The target is a ferredoxin from Candidatus Moranbacteria, possibly a single domain of it: MAEHGAVIKHDQEKSPKTGAWRYMHPEVDKEKCIGCATCVPFCPDACIEMKKHKEGQRDKADIDYEYCKGCGVCAEVCPIKAITMKKK

The starting design is a 90-residue minibinder: NPYNFLSLKKLKKYVDMMIKNFEETFNKLYKKGDKDKAKKRIERFEKRAYLLYRIIKENFGDDKEKIDFVERSVRDMLLLAKKKKKIVNQ

Here is the predicted structure of the unmutated complex.
Amino acid sequence: MAEHGAVIKHDQEKSPKTGAWRYMHPEVDKEKCIGCATCVPFCPDACIEMKKHKEGQRDKADIDYEYCKGCGVCAEVCPIKAITMKKK
Amino acid sequence: NPYNFLSLKKLKKYVDMMIKNFEETFNKLYKKGDKDKAKKRIERFEKRAYLLYRIIKENFGDDKEKIDFVERSVRDMLLLAKKKKKIVNQ
């Protein structure tokens, strides 16, 4: 993605890109998640789906870490802050 | 409003990223001959397009520019999905 006319090799926004910071990943607090699915369309890696968590509850956000590049968009867009960025 | 971050400019950026990700992942899976995973990526892309449309309609209903953009974008995304379905189902 080229935001300033420069060639960018990947689109890790303002997330740290060196050292320990480049290994950050989102973690969903399944108890806080309300199942709204807001994070799903905005994930640039398309790595979030809604999956069953407990009987009688809405499906909760579930992240496929094989494809997640750690950009932090899901944590940013979550309306109840149920997703936090943590060190791997 | 939890969607204050979502300007029209950012919405356009997210749609571009959705399309690029879909094309790249579908093409890789199709070239490998993994038609089942390629089909699942088409379905995932369609779901993401419908969710985006719902979110914009529900939270920006009076914003004509965002509504017009997302209606056009979702139509284009669904047409792209239809094209890829024809390819993978041959």

The site centers on a nonpolar stretch of the target, Val40, Pro41, Phe42 and Pro44, with Val73 and Val77 nearby and acidic residues such as Asp45, Glu49, Glu66 and Glu76 around it. The binder meets it with an N-terminal loop and helices 1 and 2. All structures here are computed, so every effect on binding is a prediction rather than a measurement.

Each mutant is compared with the parent sequence, the best design up to that point. Changed residues always belong to the binder, and the residues they touch belong to the target.

The first mutant changes phenylalanine 5 to lysine and leucine 51 to histidine. Phe5, in the loop, rests on Val77, while Leu51, in helix 2, lies against Ala37, Val40 and Pro41. Introduced into the binder, the pair severely compromises predicted affinity. No reliable pose emerges, possibly because both changes bring polar groups to nonpolar surfaces.

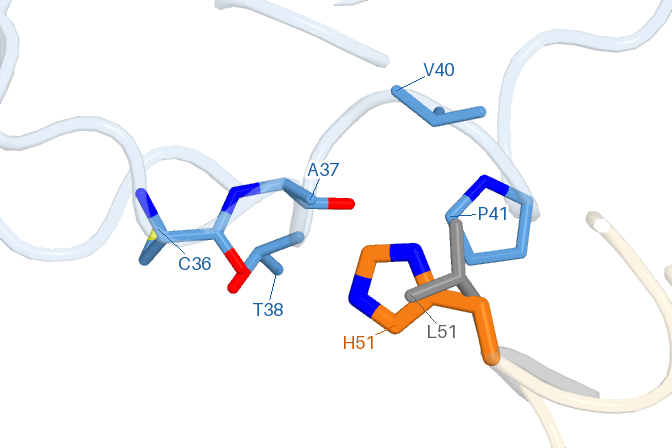
Leucine 51 to histidine, overlaid on the parent's pose near target Ala37, Val40 and Pro41, with the old side chain gray, the new one orange and target residues blue. Here and below, any dashes link polar atoms that lie close in one sampled model; the description keeps to bonds found in a majority of the models.

Next come arginine 48 to asparagine and lysine 83 to arginine. From helix 2, Arg48 hydrogen-bonds to the backbone of Val40, Pro41 and Cys43 and touches Pro41 and Ala46; Lys83, in helix 3, has no lasting contact. This mutant brings a large predicted gain and becomes the parent sequence. Asn48 keeps the bonds to Val40 and Cys43, while Arg83 stays off the target. The pose shifts, bringing binder Phe5 onto Phe42 and Met17 onto Cys71 and Val73. A shorter hydrogen-bond donor may let the binder settle better, though neither change is tested alone.

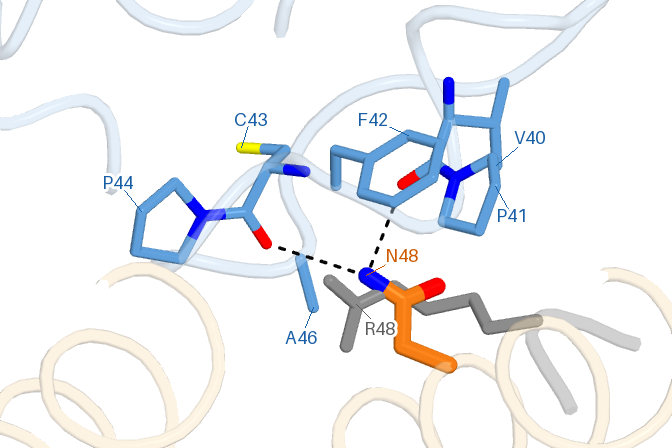
Arginine 48 to asparagine beside target Val40, Pro41, Cys43 and Ala46.

Asparagine 48 to histidine is combined with leucine 51 to methionine. Asn48 holds those backbone bonds, and Leu51 now touches only Pro41. In this mutant, the modeled interaction is greatly weakened. Both new residues lie against Val40 and Pro41, but His48 makes no backbone bonds, a plausible source of the loss.

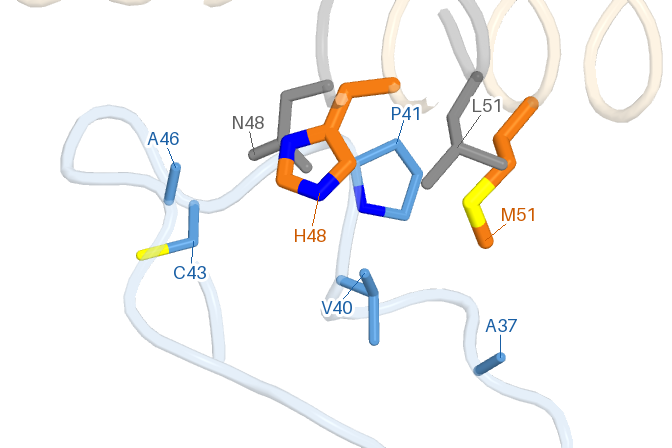
Asparagine 48 to histidine and leucine 51 to methionine near target Val40, Pro41 and Ala46.

Another mutant changes tyrosine 14 to phenylalanine and arginine 44 to glutamine. Tyr14, in helix 1, covers Phe42, Val73 and Val77 and hydrogen-bonds to Glu76. Arg44, in helix 2, touches Ala46 and Tyr67 and forms a salt bridge with Asp64. Predicted recognition is far poorer than in the parent sequence. The complex has no dependable pose, perhaps because a hydroxyl and a positive charge that served acidic partners vanish together.

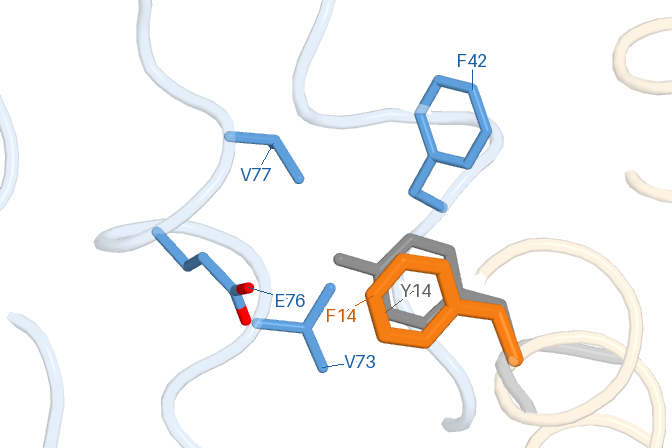
Tyrosine 14 to phenylalanine, overlaid on the parent's pose near target Phe42, Val73, Glu76 and Val77.

Asparagine 21 to tryptophan comes with arginine 44 to lysine. Asn21, in helix 1, lies against Pro44, Asp45 and Lys69 and hydrogen-bonds to Asp45, while Arg44 pairs with Asp64. Swapping these in is expected to leave a much weaker binder. Trp21 adds contact with Cys71 but loses the hydrogen bond, and Lys44 touches only Ala46. Positive charge alone apparently does not reproduce arginine's fit.

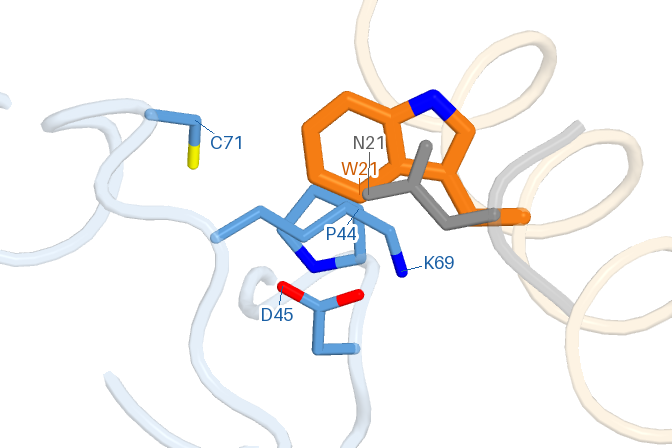
Asparagine 21 to tryptophan among target Pro44, Asp45, Lys69 and Cys71.

Phenylalanine 5 to tyrosine and arginine 44 to threonine replace the ring on Phe42 and Val77 and the partner of Asp64. Together they compromise predicted affinity. The pose shifts, with Tyr5 leaving Phe42, touching Pro79 and bonding to the Val77 backbone. Thr44 only grazes Ala46, and the new hydrogen bond seems not to repay the lost contacts.

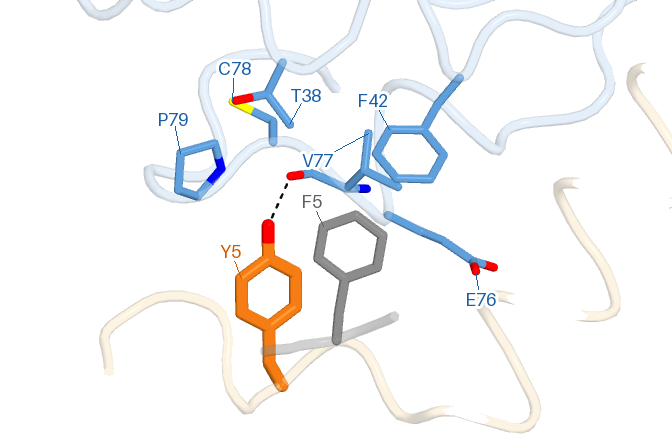
Phenylalanine 5 to tyrosine near target Phe42, Val77 and Pro79.

Methionine 18 to tryptophan is tried with arginine 44 to methionine. Met18, in helix 1, sits on Phe42 and Pro44, and Arg44 spans Ala46, Tyr67 and Asp64. The result is a large predicted loss. Trp18 extends to Pro41, but Met44 scarcely reaches Ala46. The missing salt bridge, the bulk of tryptophan or both could be responsible.

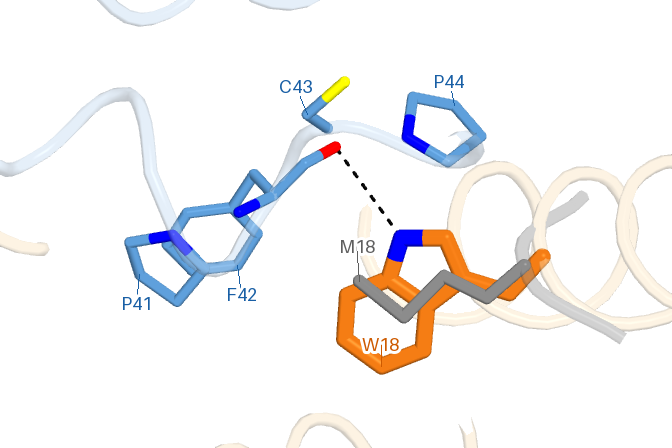
Methionine 18 to tryptophan against target Pro41, Phe42 and Pro44.

The next changes are methionine 17 to tyrosine and lysine 37 to tyrosine. Met17, in helix 1, touches Pro44, Cys71 and Val73; Lys37, in helix 2, forms a salt bridge with Glu66. The computed interaction is sharply weakened. In a shifted pose, Tyr17 misses Cys71, Tyr37 trades the salt bridge for contact with Tyr67, and binder Tyr14 loses its bond to Glu76. Rigid rings may fit here less readily than flexible chains.

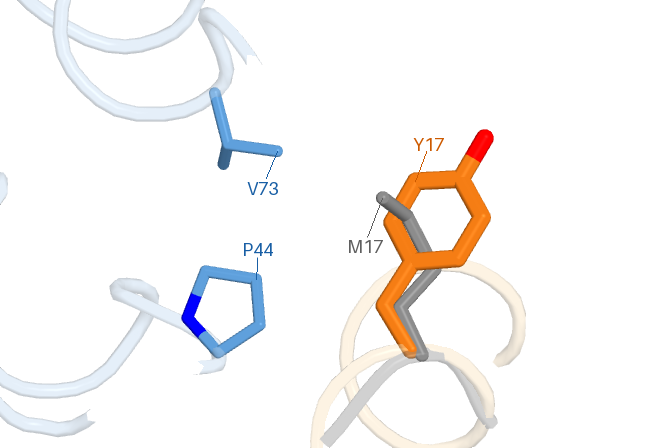
Methionine 17 to tyrosine near target Pro44 and Val73, with the parent overlaid on the new pose.

Methionine 18 to glutamine and arginine 44 to tyrosine alter the contact with Phe42 and Pro44 and the bridge to Asp64. Modeled recognition falls far below that of the parent sequence. Gln18 bonds to the Pro41 backbone but gives up the nonpolar contacts, and Tyr44 touches only Ala46. Each probably surrenders more than it gains.

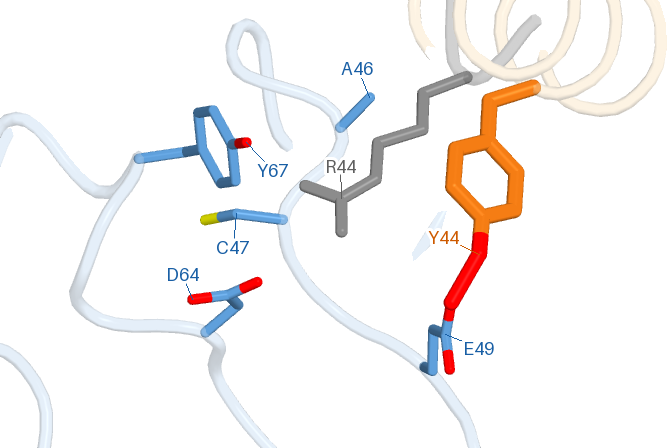
Arginine 44 to tyrosine near target Ala46, Asp64 and Tyr67.

Phenylalanine 5 to glutamine accompanies lysine 37 to glutamate. Phe5 lies on Phe42 and Val77, and Lys37 pairs with Glu66. These swaps are predicted to leave a far weaker binder. Gln5 has no stable contact, while Glu37 hydrogen-bonds to Tyr67. Beyond the lost ring, a negative charge near Glu66 is likely unfavorable.

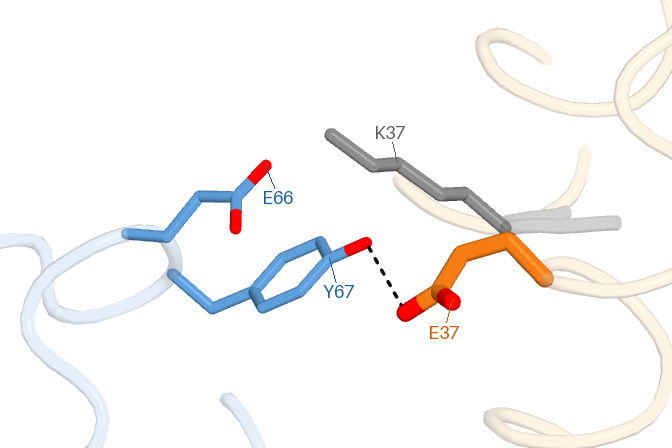
Lysine 37 to glutamate beside target Glu66 and Tyr67.

Within helix 1, a mutant changes tyrosine 14 to valine and leucine 29 to glutamine. Tyr14 links Phe42, Val73, Val77 and Glu76, whereas Leu29 just brushes Tyr67. With these introduced, predicted affinity is reduced. Val14 keeps Phe42 and Val77 only, and Gln29 makes no lasting contact. The pose shifts, and binder Lys10 and Lys13 make new contacts with Glu76, which may partly offset the smaller side chain.

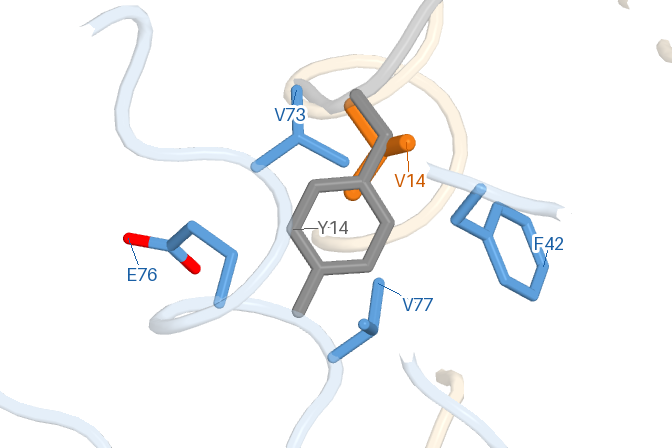
Tyrosine 14 to valine near target Phe42, Val73, Glu76 and Val77, with the parent overlaid on the new pose.

Proline 2 to alanine, leucine 6 to alanine and lysine 10 to arginine are made together. In the loop, Pro2 has no regular contact and Leu6 touches Phe42; Lys10, in helix 1, pairs with Glu76. The mutant shows a large predicted loss. Arg10 keeps the salt bridge and Ala2 stays clear, but Ala6 and binder Tyr3 both lose Phe42. Uncovering that ring is a likely cost.

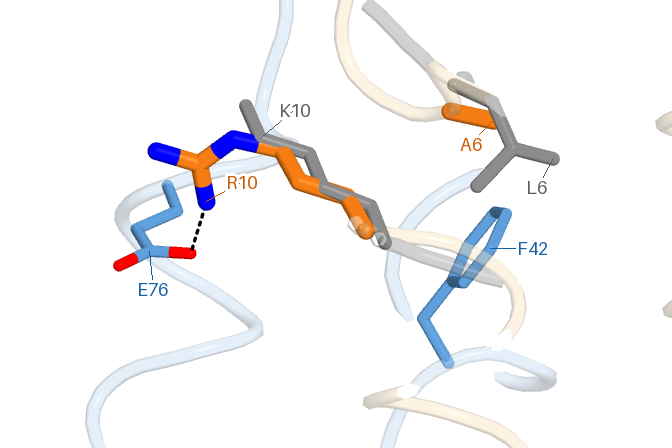
Lysine 10 to arginine and leucine 6 to alanine near target Glu76 and Phe42.

Phenylalanine 5 to tyrosine returns, now with threonine 25 to tyrosine. Phe5 touches Phe42 and Val77, and Thr25, in helix 1, touches Tyr67 and hydrogen-bonds to Lys69. The modeled interaction is much weaker. Tyr5 again bonds to the Val77 backbone, and Tyr25 switches to Asp45. In both Tyr5 mutants, binder Met18 slips off Phe42 and Pro44, suggesting that the added hydroxyl disturbs the central packing.

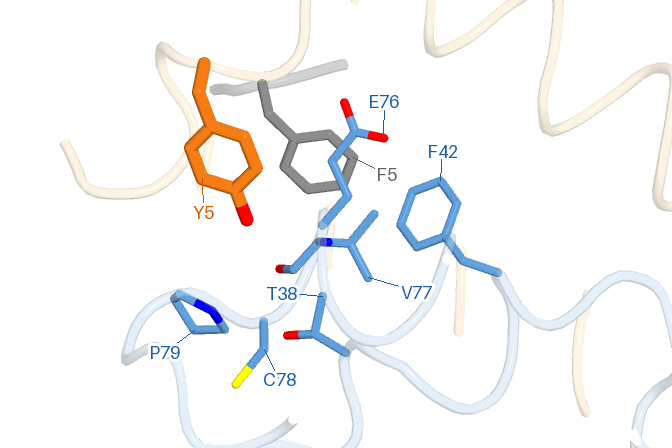
Phenylalanine 5 to tyrosine beside target Phe42 and Val77.

Another mutant combines methionine 18 to phenylalanine, glutamate 24 to alanine and arginine 44 to alanine. Met18 covers Phe42 and Pro44, Glu24 in helix 1 grazes Lys69, and Arg44 pairs with Asp64. Predicted recognition is much poorer than in the parent sequence. Without a trustworthy pose, contacts cannot explain the result, although alanine cannot form Arg44's salt bridge.

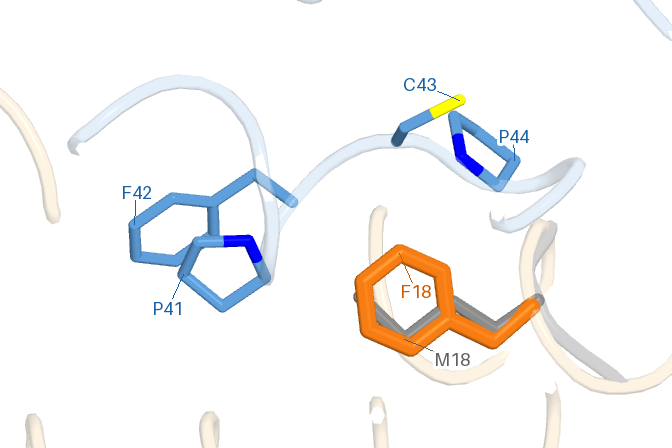
Methionine 18 to phenylalanine, overlaid on the parent's pose near target Pro41, Phe42 and Pro44.

In helix 2, leucine 51 to methionine is paired with isoleucine 55 to tyrosine. Leu51 touches Pro41, and Ile55 touches Pro41 and Phe42. Swapping them in yields a stronger predicted binder, which becomes the parent sequence. Met51 reaches Val40 as well as Pro41, and Tyr55 spans Thr38 and Phe42, although binder Tyr3 and Phe5 leave Phe42. The longer side chains may cover this surface better. Met51's presence here also points toward His48 as the earlier liability.

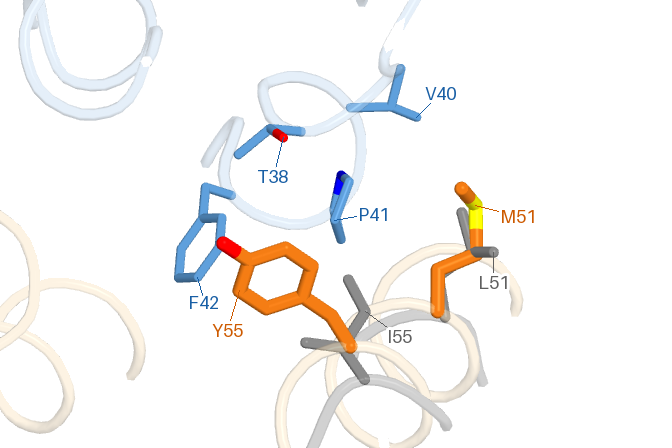
Isoleucine 55 to tyrosine and leucine 51 to methionine over target Thr38, Val40, Pro41 and Phe42.

Lysine 10 to leucine, phenylalanine 22 to arginine and tyrosine 55 to phenylalanine follow. In this parent, Lys10 has no persistent contact, Phe22 in helix 1 hardly reaches Pro44, and Tyr55 lies on Thr38 and Phe42. The trio improves predicted affinity and is carried forward. Arg22 hydrogen-bonds to the backbone of Cys43 and Pro44, Phe55 keeps the ring's contacts, and Leu10 stays off the target. Arginine suits exposed backbone carbonyls and may explain the gain, but its effect is not isolated.

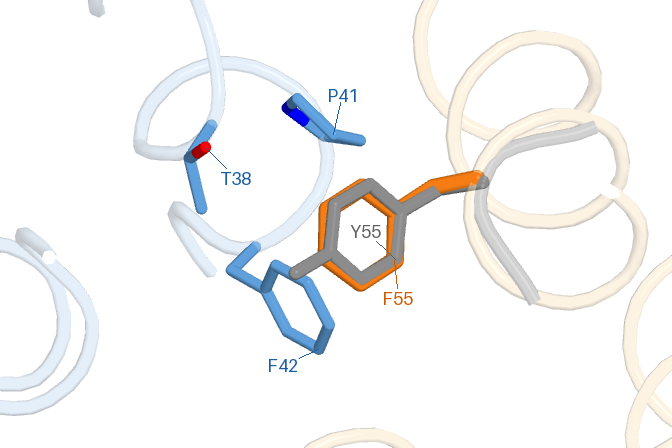
Tyrosine 55 to phenylalanine near target Thr38, Pro41 and Phe42.

The next mutant changes phenylalanine 5 to methionine and asparagine 21 to lysine. Phe5 rests on Val77, while Asn21 touches Pro44 and hydrogen-bonds to Asp45. Computed affinity drops steeply. Met5 loses steady contact, Lys21 touches only Pro44, and binder Thr25 loses Tyr67 and Lys69. Despite its complementary charge, lysine does not pair with Asp45, perhaps because it is too long.

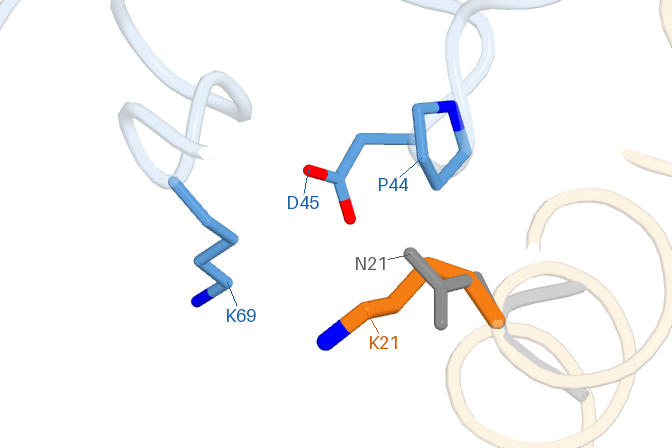
Asparagine 21 to lysine near target Pro44, Asp45 and Lys69, with the parent overlaid on the new pose.

Methionine 18 to valine joins lysine 37 to tyrosine. Met18 bridges Phe42 and Pro44, and Lys37 pairs with Glu66. The predicted interaction is greatly weakened. Val18 reaches only Phe42, and Tyr37 bonds to Tyr67. As in the other Lys37 mutants, contact with Tyr67 appears a poor exchange for the salt bridge, though the shorter residue at 18 may share the cost.

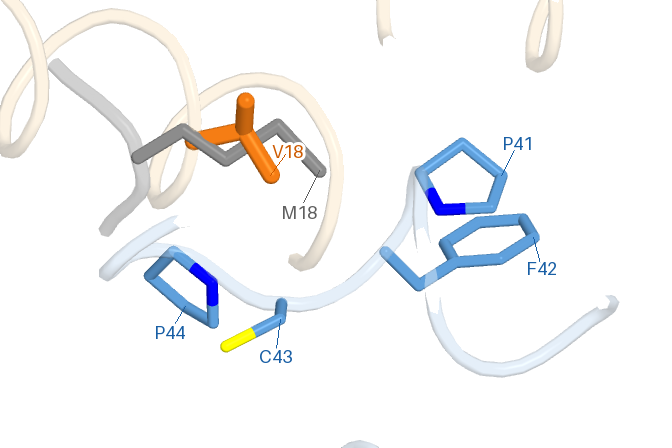
Methionine 18 to valine near target Phe42 and Pro44.

Tyrosine 14 to isoleucine is combined with arginine 22 to phenylalanine. Tyr14 engages Phe42, Val73, Val77 and Glu76, and Arg22 bonds to the Cys43 and Pro44 backbone. Modeled recognition is far poorer than in the parent sequence. The pose shifts, Ile14 retains only Phe42, and Phe22 has no stable contact. Losing both polar anchors probably loosens helix 1, since binder Met17 and Met18 also shed contacts.

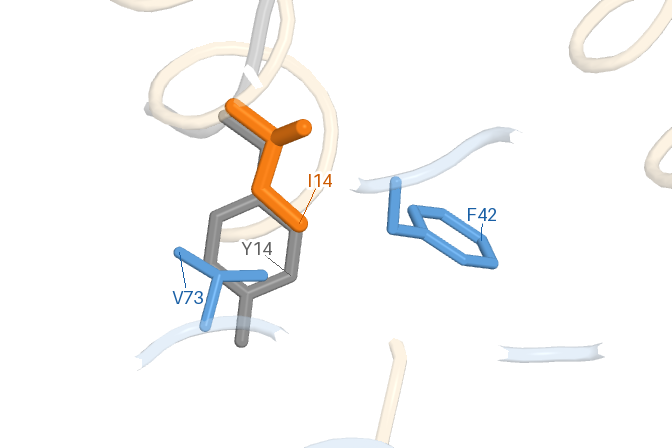
Tyrosine 14 to isoleucine near target Phe42 and Val73, with the parent overlaid on the new pose.

The best design overall carries Leu10, Arg22, Asn48, Met51, Phe55 and Arg83. It has a confidently modeled interface and is predicted to bind far better than the start: NPYNFLSLKLLKKYVDMMIKNREETFNKLYKKGDKDKAKKRIERFEKNAYMLYRFIKENFGDDKEKIDFVERSVRDMLLLAKRKKKIVNQ

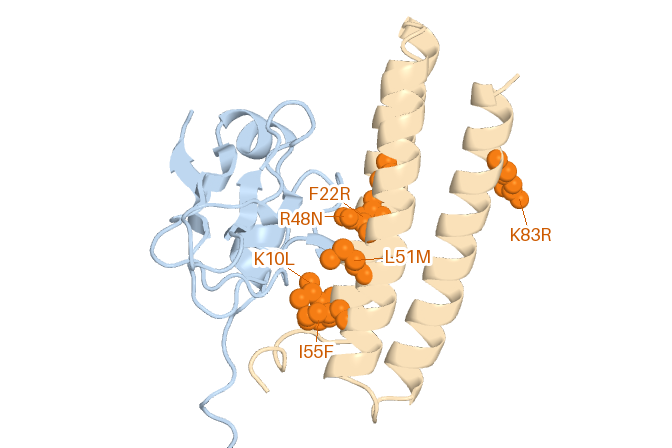
The final complex, with the target pale blue, the binder pale orange and side chains that differ from the start as orange spheres.

For this target, the predictions favor nonpolar cover over the center of the site. Binder Leu6, Tyr14, Met18, Leu52 and Phe55 surround the target's Phe42. Phe5 rests on Val77, Met17 spans Pro44, Cys71 and Val73, and Met51 covers Val40 and Pro41. They also favor hydrogen-bond donors of the right reach: asparagine at 48 and arginine at 22 for the target's backbone, Asn21 for Asp45, Thr25 for Lys69 and the Tyr14 hydroxyl for Glu76. The acidic rim suits positive side chains, with Lys37 facing Glu66 and Arg44 facing Glu49 or Asp64, depending on the model.

The predictions disfavor histidine at 48, shrinking Leu6, removing the charge at 37, and every replacement tried for Phe5, Tyr14, Met17, Met18, Asn21, Thr25 and Arg44. Because the changes always come in groups, these preferences are inferred, and they are best supported where several different replacements agree.